The target is an M67 family peptidase from Pseudonocardiaceae.

Target sequence: MRGKSMFHLRADLVESIVAHARRDYPRKVCGQLLGLEGASPERYVPMANADDPAVQAYSWRFDPTEQLEVHRQALARGEVSLAAVHSHSRVPLRPMTDSGLPEAYPSPKDIEFMTLQPDIHFVIVALKGRDDTEPEVRSFCLTEAGEVAEDTLRVE

Starting binder: MSRRGRRRRHLRWLKRLVKQQAYINDIIIAFAKEMGLDDFYKEGKELREEAKRARTIEEYEEWIRKFAKNYRKFLKHVKKDPEKYRKWYESEQ

Computed backbone of the complex, before any changes:
């Protein structure tokens, strides 16, 4: 089901996110979209995937010190985190089978993370390979009932 | 936004960050308990209780720094025997 909320994202920010995901493919990348509260994102901050390198193809975490520093710098600029961003790679170790869900859909572990940050959006970029010419980008949020809903993503 | 508004938003964000990192800390506690890693188990449990007690911006930020140090030590430990961590991690998926 597509959500009713609208999430506007500039095309150059999408390009930055996709470039980041390509660079580290097949490892997951992550970052944050920052901007004024109530507004569209103004900038993308790529961040380190702080998970064990051995599992980064299917797992990601922010480094807590980097999260704190990025947030402090955002506050100094009058900004907040508007979305967390991460990538999905098509890898054989843990393929989704018969789910019917898109590649850029949050996993059960992603949903657990979302419930811990219920006030922001979650943007997922999925690549079928490093050179995927049609990367899938989707945005999600939590409803007031705590359920996953997909945003209407408008790239302009 | 007012100075007071920025401090309230910062505090709210810090509480959520600590909650998020406390989730990871619980994973470290579980691994340490199963693997007999007494120092990580003890430090993890202390961090868990400190998170519950934190109230001020300064206390939350200090907690985050303490957790980050323990987390980095944990990753270095995992790298000494990556198959043990990976096997445990996969069994918990």
């Amino acid at each position: 089901m597509r959500g009713k909320s609208m999430f506007h994202l500039r095309a150059d920010l999408v390009e930055s996110i996709v470039a980041h995901a390509r660079r580290d493919y097949p490892r997951k990348v992550c970052g944050q979209l920052l901007g004024l509260e109530g507004a569209s994102p103004e900038r993308y901050v790529p961040m380190a995937n702080a998970d064990d390198p051995a599992v980064q193809a299917y797992s990601w975490r922010f480094d807590p010190t980097e999260q704190l520093e990025v947030h402090r710098q955002a506050l100094a600029r009058g900004e907040v985190s508007l979305a967390a961003v991460h990538s999905h790679s098509r890898v054989p170790l843990r393929p989704m089978t018969d789910s019917g869900l898109p590649e850029a859909y949050p996993s059960p572990k992603d949903i657990e993370f979302m419930t811990l940050q219920p006030d922001i959006h979650f943007v997922i970029v999925a690549l079928k390979g490093r050179d995927d010419t049609e990367p899938e980008v989707r945005s999600f949020c939590l409803t007031e009932a705590g359920e996953v809903a997909e945003d209407t993503l408008r790239v302009e | 936004m007012s100075r007071r508004g920025r401090r309230r938003r910062h505090l709210r964000w810090l509480k959520r960050l600590v909650k998020q990192q406390a989730y990871i800390n619980d994973i470290i506690i579980a691994f340490a308990k199963e693997m007999g890693l007494d120092d990580f188990y003890k430090e993890g449990k202390e961090l868990r209780e400190e998170a519950k007690r934190a109230r001020t911006i300064e206390e939350y930020e200090e907690w985050i720094r303490k957790f980050a140090k323990n987390y980095r030590k944990f990753l270095k430990h995992v790298k000494k025997d990556p198959e043990k961590y990976r096997k445990w991690y996969e069994s918990e998926q």

All structures and outcomes here are computed rather than measured, so read every effect on binding as a prediction.

Binder Y71, in helix 3, rests against target R61. How does Y71->E compare with the starting design?

Prediction: The two score about the same. E71 forms a salt bridge with R61, which may simply offset the lost aromatic packing. Y71 stays.

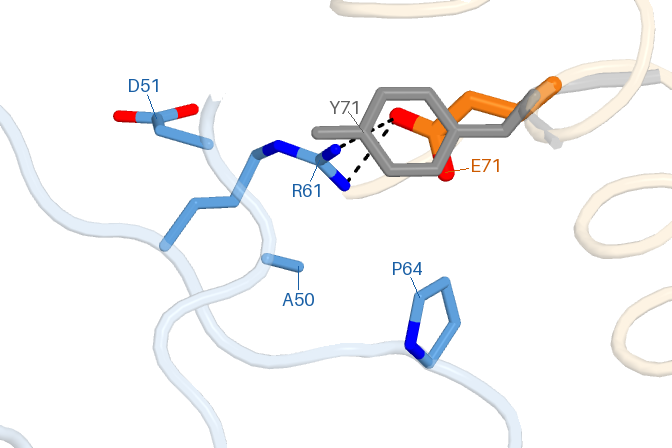
Y71->E with target A50, D51, R61 and P64, showing the old side chain in gray, the new in orange and target residues in blue. Here and below, any dashes link polar atoms that lie close in one sampled model; a bond that most other predictions lack is treated as absent in the text.

Binder I27, in helix 1, has no consistent target contact, while L75, in helix 3, grazes target A50 and D52. What does I27->V/L75->Q do?

Prediction: The mutant scores level with the start and is set aside. Q75 hydrogen-bonds to the backbone of target A50 without evident benefit, and V27 finds no lasting partner.

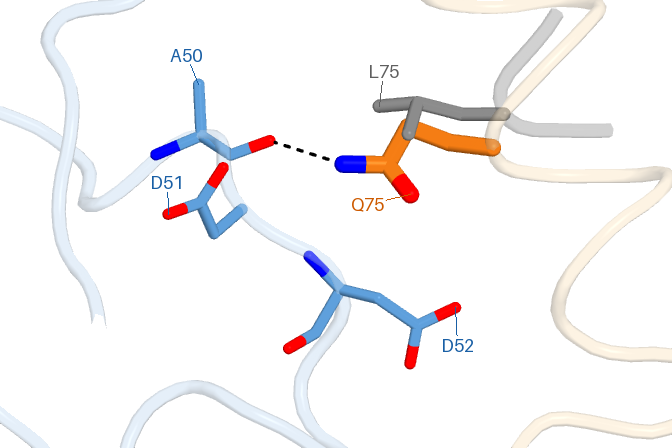
L75->Q with target A50, D51 and D52.

In helix 3, binder E61 touches target L68 and forms a salt bridge with target R72, which also lies near the like-charged binder R65. How does E61->W/R65->D fare?

Prediction: It scores far below the start and is dropped. The mutant cannot be placed reliably on the target. Trading a salt bridge for a bulky ring may contribute, but neither change can be blamed alone.

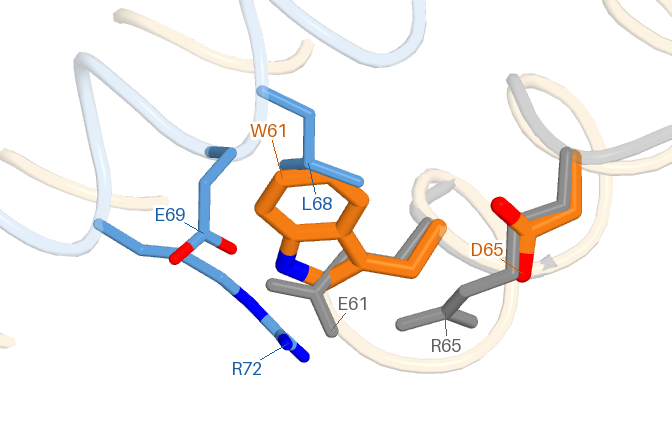
E61->W/R65->D overlaid on the earlier design's pose, with target L68, E69 and R72.

Binder Y23, in helix 1, hydrogen-bonds to target E112. What happens when Y23->F removes its hydroxyl?

Prediction: The mutant scores about even with the start, so Y23 remains. F23 leans on target L116, perhaps making up for the missing hydrogen bond.

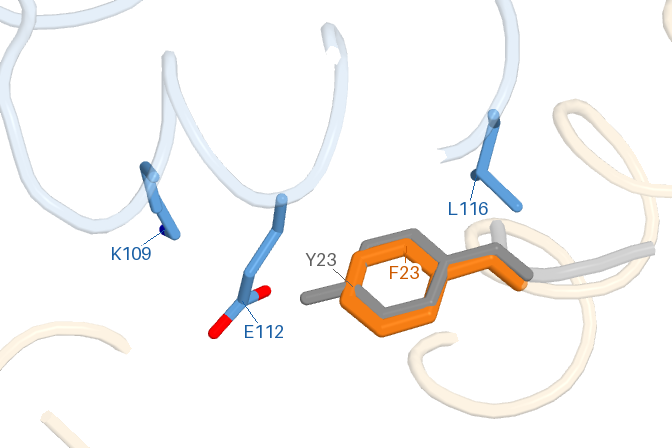
Y23->F with target K109, E112 and L116.

Binder I64, in helix 3, sits against target P64 and L68. What is the effect of I64->L?

Prediction: Leucine scores below isoleucine and is not kept. The modelled binding arrangement becomes uncertain. Both side chains are hydrophobic and alike in size, so shape probably matters here.

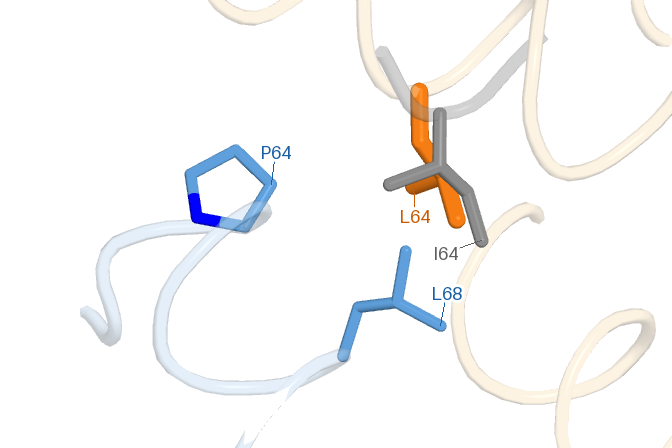
I64->L with target P64 and L68.

Binder Y85, in helix 4, only brushes target D52. Where does Y85->R land?

Prediction: It scores far above the start and becomes the best design so far. R85 forms a salt bridge with D52. A positive side chain likely suits this acidic loop, even though binder E92 now lies near the like-charged target D51.

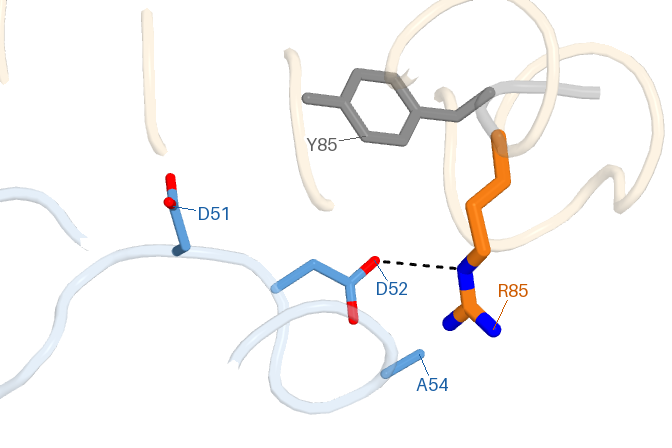
Y85->R with target D51, D52 and A54.

With R85 in place, binder Y23 still hydrogen-bonds to target E112. How does Y23->I do?

Prediction: It scores on a par with the best design so far and is left behind. I23 just reaches target L116, and binder E61 adds packing against target R72. The tyrosine's hydrogen bond again seems dispensable.

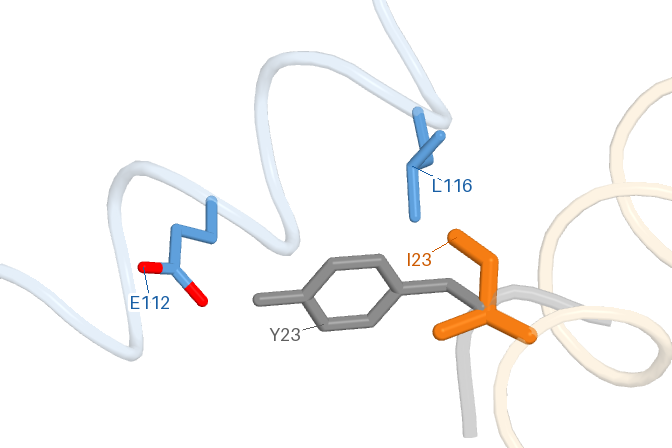
Y23->I with target E112 and L116.

Binder I27 still lacks a regular partner on the target. What comes of I27->R?

Prediction: This mutant scores above the best design so far and replaces it. R27 makes no consistent target contact in this model either, although binder Y89 gains packing against target D51. The contacts do not clearly explain the gain.

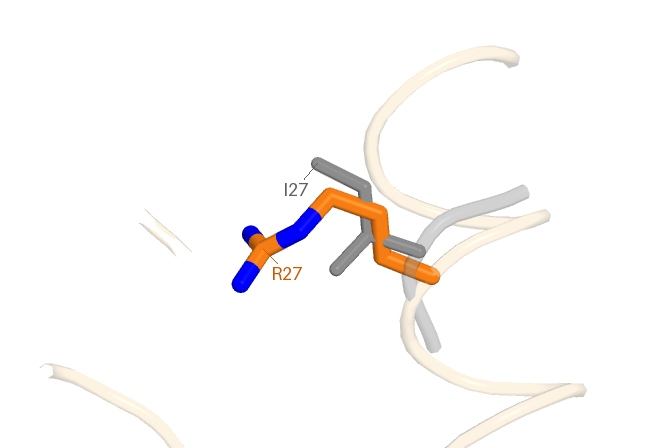
I27->R, with no target residue near enough to draw.

Binder Y71 now both touches and hydrogen-bonds to target R61. How does Y71->L compare?

Prediction: Scoring above the best design so far, it is carried forward. L71 settles against target P64, binder I64 picks up contact with target L68, and binder E92 forms a salt bridge with target R61. Leucine may fit the nonpolar proline ring while leaving R61 free for another partner.

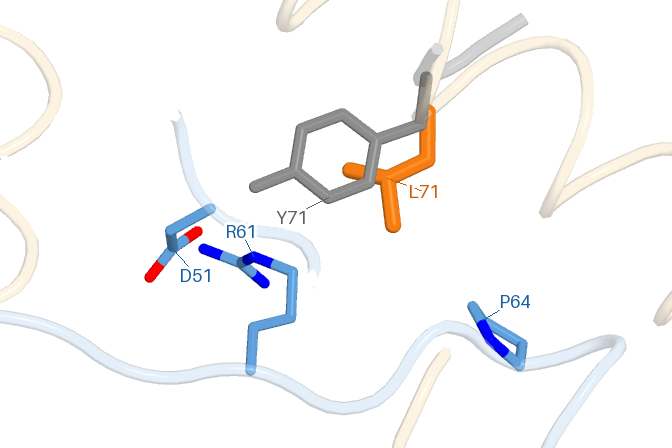
Y71->L with target D51, R61 and P64.

Binder Y23 hydrogen-bonds to target E112 and touches L116, while binder K79, in helix 3, lies against target D52. What does Y23->L/K79->G do?

Prediction: The pair scores above the best design so far, and both changes are kept. L23 retains the L116 contact, and G79 hardly reaches D52. Binder R85 gives up its salt bridge and instead packs against target D52 and A54. Removing the lysine may let that loop sit differently, but the credit cannot be assigned to either change.

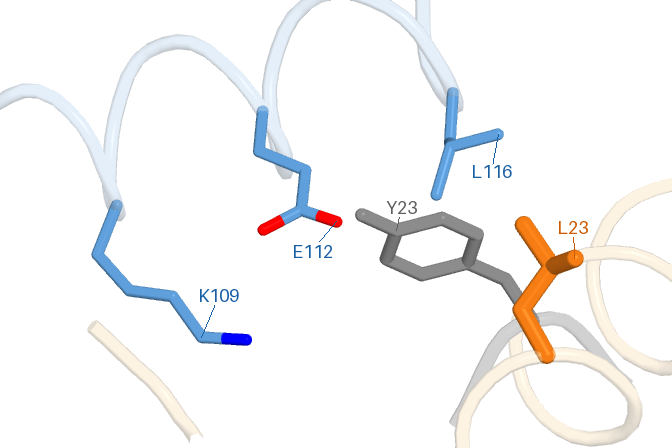
Y23->L with target K109, E112 and L116.

Binder R27 now forms a salt bridge with target E112. What is the effect of R27->K?

Prediction: Lysine scores much like arginine, which stays. K27 makes the same salt bridge, suggesting that either positive side chain serves.

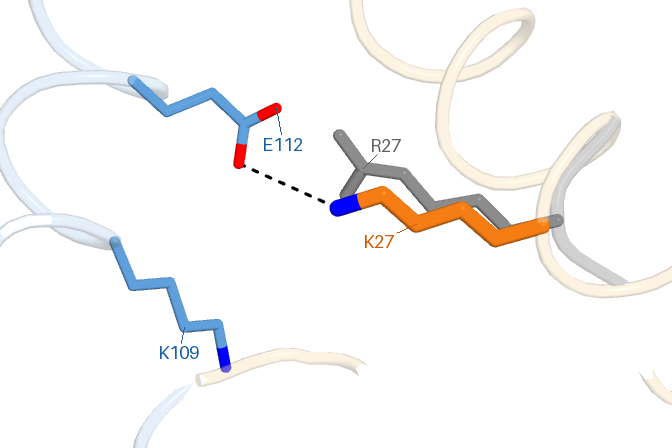
R27->K with target K109 and E112.

Binder L23 lies against target L116. How does L23->K fare?

Prediction: It roughly ties the best design so far, so L23 is retained. K23 also contacts L116, presumably through the hydrocarbon stretch of its side chain.

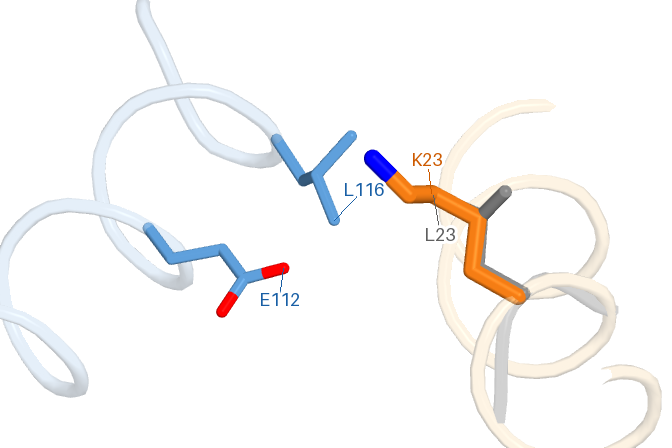
L23->K with target E112 and L116.

Binder R65 touches target L68 and sits near the positive charge of target R72. What happens with R65->K?

Prediction: The mutant scores level with the best design so far and is not adopted. K65 keeps both the packing and the like-charge neighbor, so any repulsion probably persists.

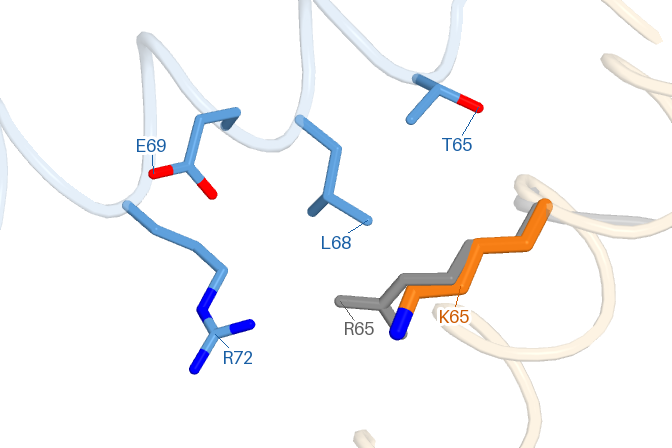
R65->K with target T65, L68, E69 and R72.

Binder R85 lies along target D52, A54 and V55. Where does R85->K land?

Prediction: The two score about equally, and R85 stays. K85 touches D52 and V55 and forms a salt bridge with D52, but lacks the A54 contact. Either long, positive side chain seems to suit this loop.

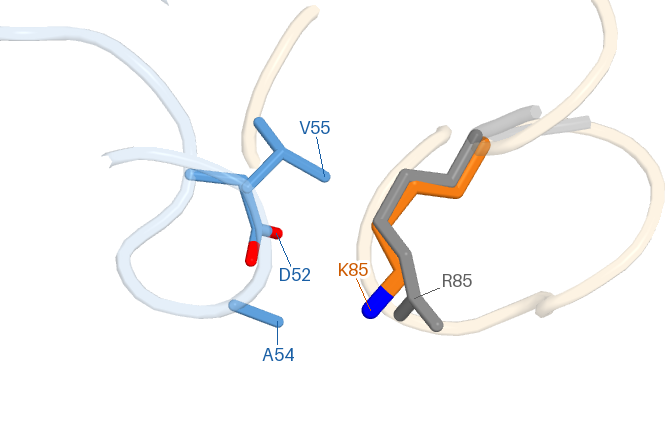
R85->K with target D52, A54 and V55.

Binder H10, in helix 1, hydrogen-bonds to target H71 and rests against target H71 and L75. What does H10->Y do?

Prediction: It scores about the same as the best design so far, leaving H10 in place. Y10 keeps the packing but loses the hydrogen bond. Binder M1 and R6 now touch target E37 and G78, respectively, and binder W13 hydrogen-bonds to H71, while binder L17 loses target Q67. These shifts may cancel out.

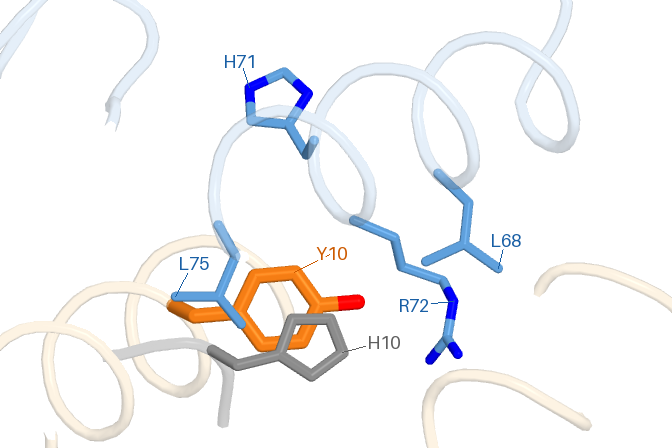
H10->Y with target L68, H71, R72 and L75.

Binder W13, in helix 1, covers target Q67, L68 and H71. How does W13->N compare?

Prediction: The mutant scores even with the best design so far and is not taken up. N13 makes only glancing contact with H71. The contacts do not explain why losing the large ring costs so little.

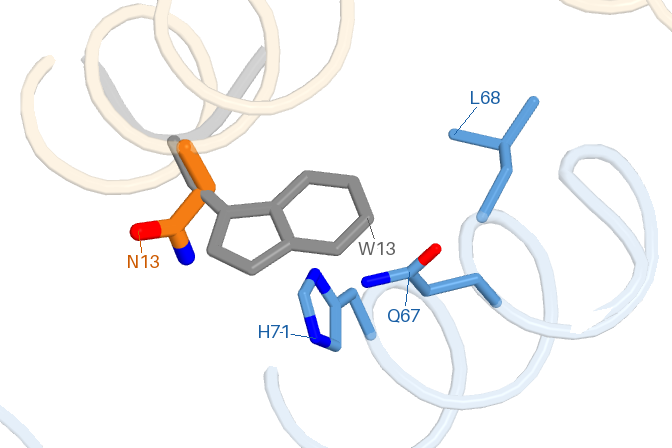
W13->N with target Q67, L68 and H71.

Binder I64 rests against target P64 and L68. What comes of I64->Y?

Prediction: This change scores below the best design so far, so I64 stays. Y64 keeps both contacts and hydrogen-bonds to target Q67 and the P64 backbone, while binder R72 gains a hydrogen bond to target T65. However, binder Q21 and F67 lose target P64, and binder E61 loses target L68. The larger ring likely disturbs the surrounding fit.

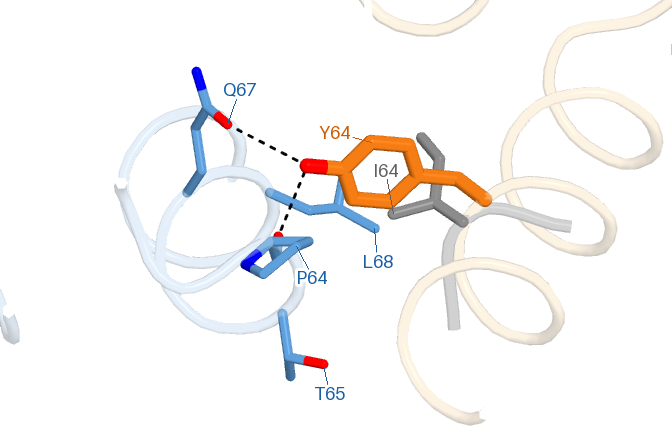
I64->Y with target P64, T65, Q67 and L68.

The best design overall carries Y23->L/I27->R/Y71->L/K79->G/Y85->R. It scores far above the start, and its interface is predicted with confidence.

Final binder: MSRRGRRRRHLRWLKRLVKQQALINDRIIAFAKEMGLDDFYKEGKELREEAKRARTIEEYEEWIRKFAKNLRKFLKHVGKDPEKRRKWYESEQ

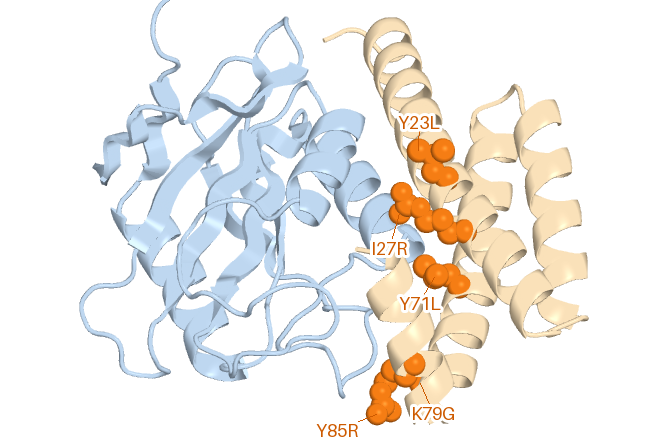
The whole final complex, with the target in pale blue, the binder in pale orange and side chains that differ from the start as orange spheres.

The predictions favor closely fitted nonpolar packing around target P64 and L68. Isoleucine at binder position 64 and leucine at 71 do best among the residues tried, with binder Q21, F67 and A68 also surrounding the proline. They also favor long, positive side chains at binder position 85, beside target D52, and at 27, near target E112. Arginine and lysine score alike at both.

Binder L23 and G79 are favored as a pair, although position 23, beside target L116, accepts varied side chains. Binder positions 10 and 13 also tolerate the changes tried. The predictions argue against leucine or tyrosine at binder position 64, and against E61->W/R65->D, which removes the glutamate paired with target R72. On this target, extra hydrogen bonds appear to be a poor trade for the packing around P64 and L68.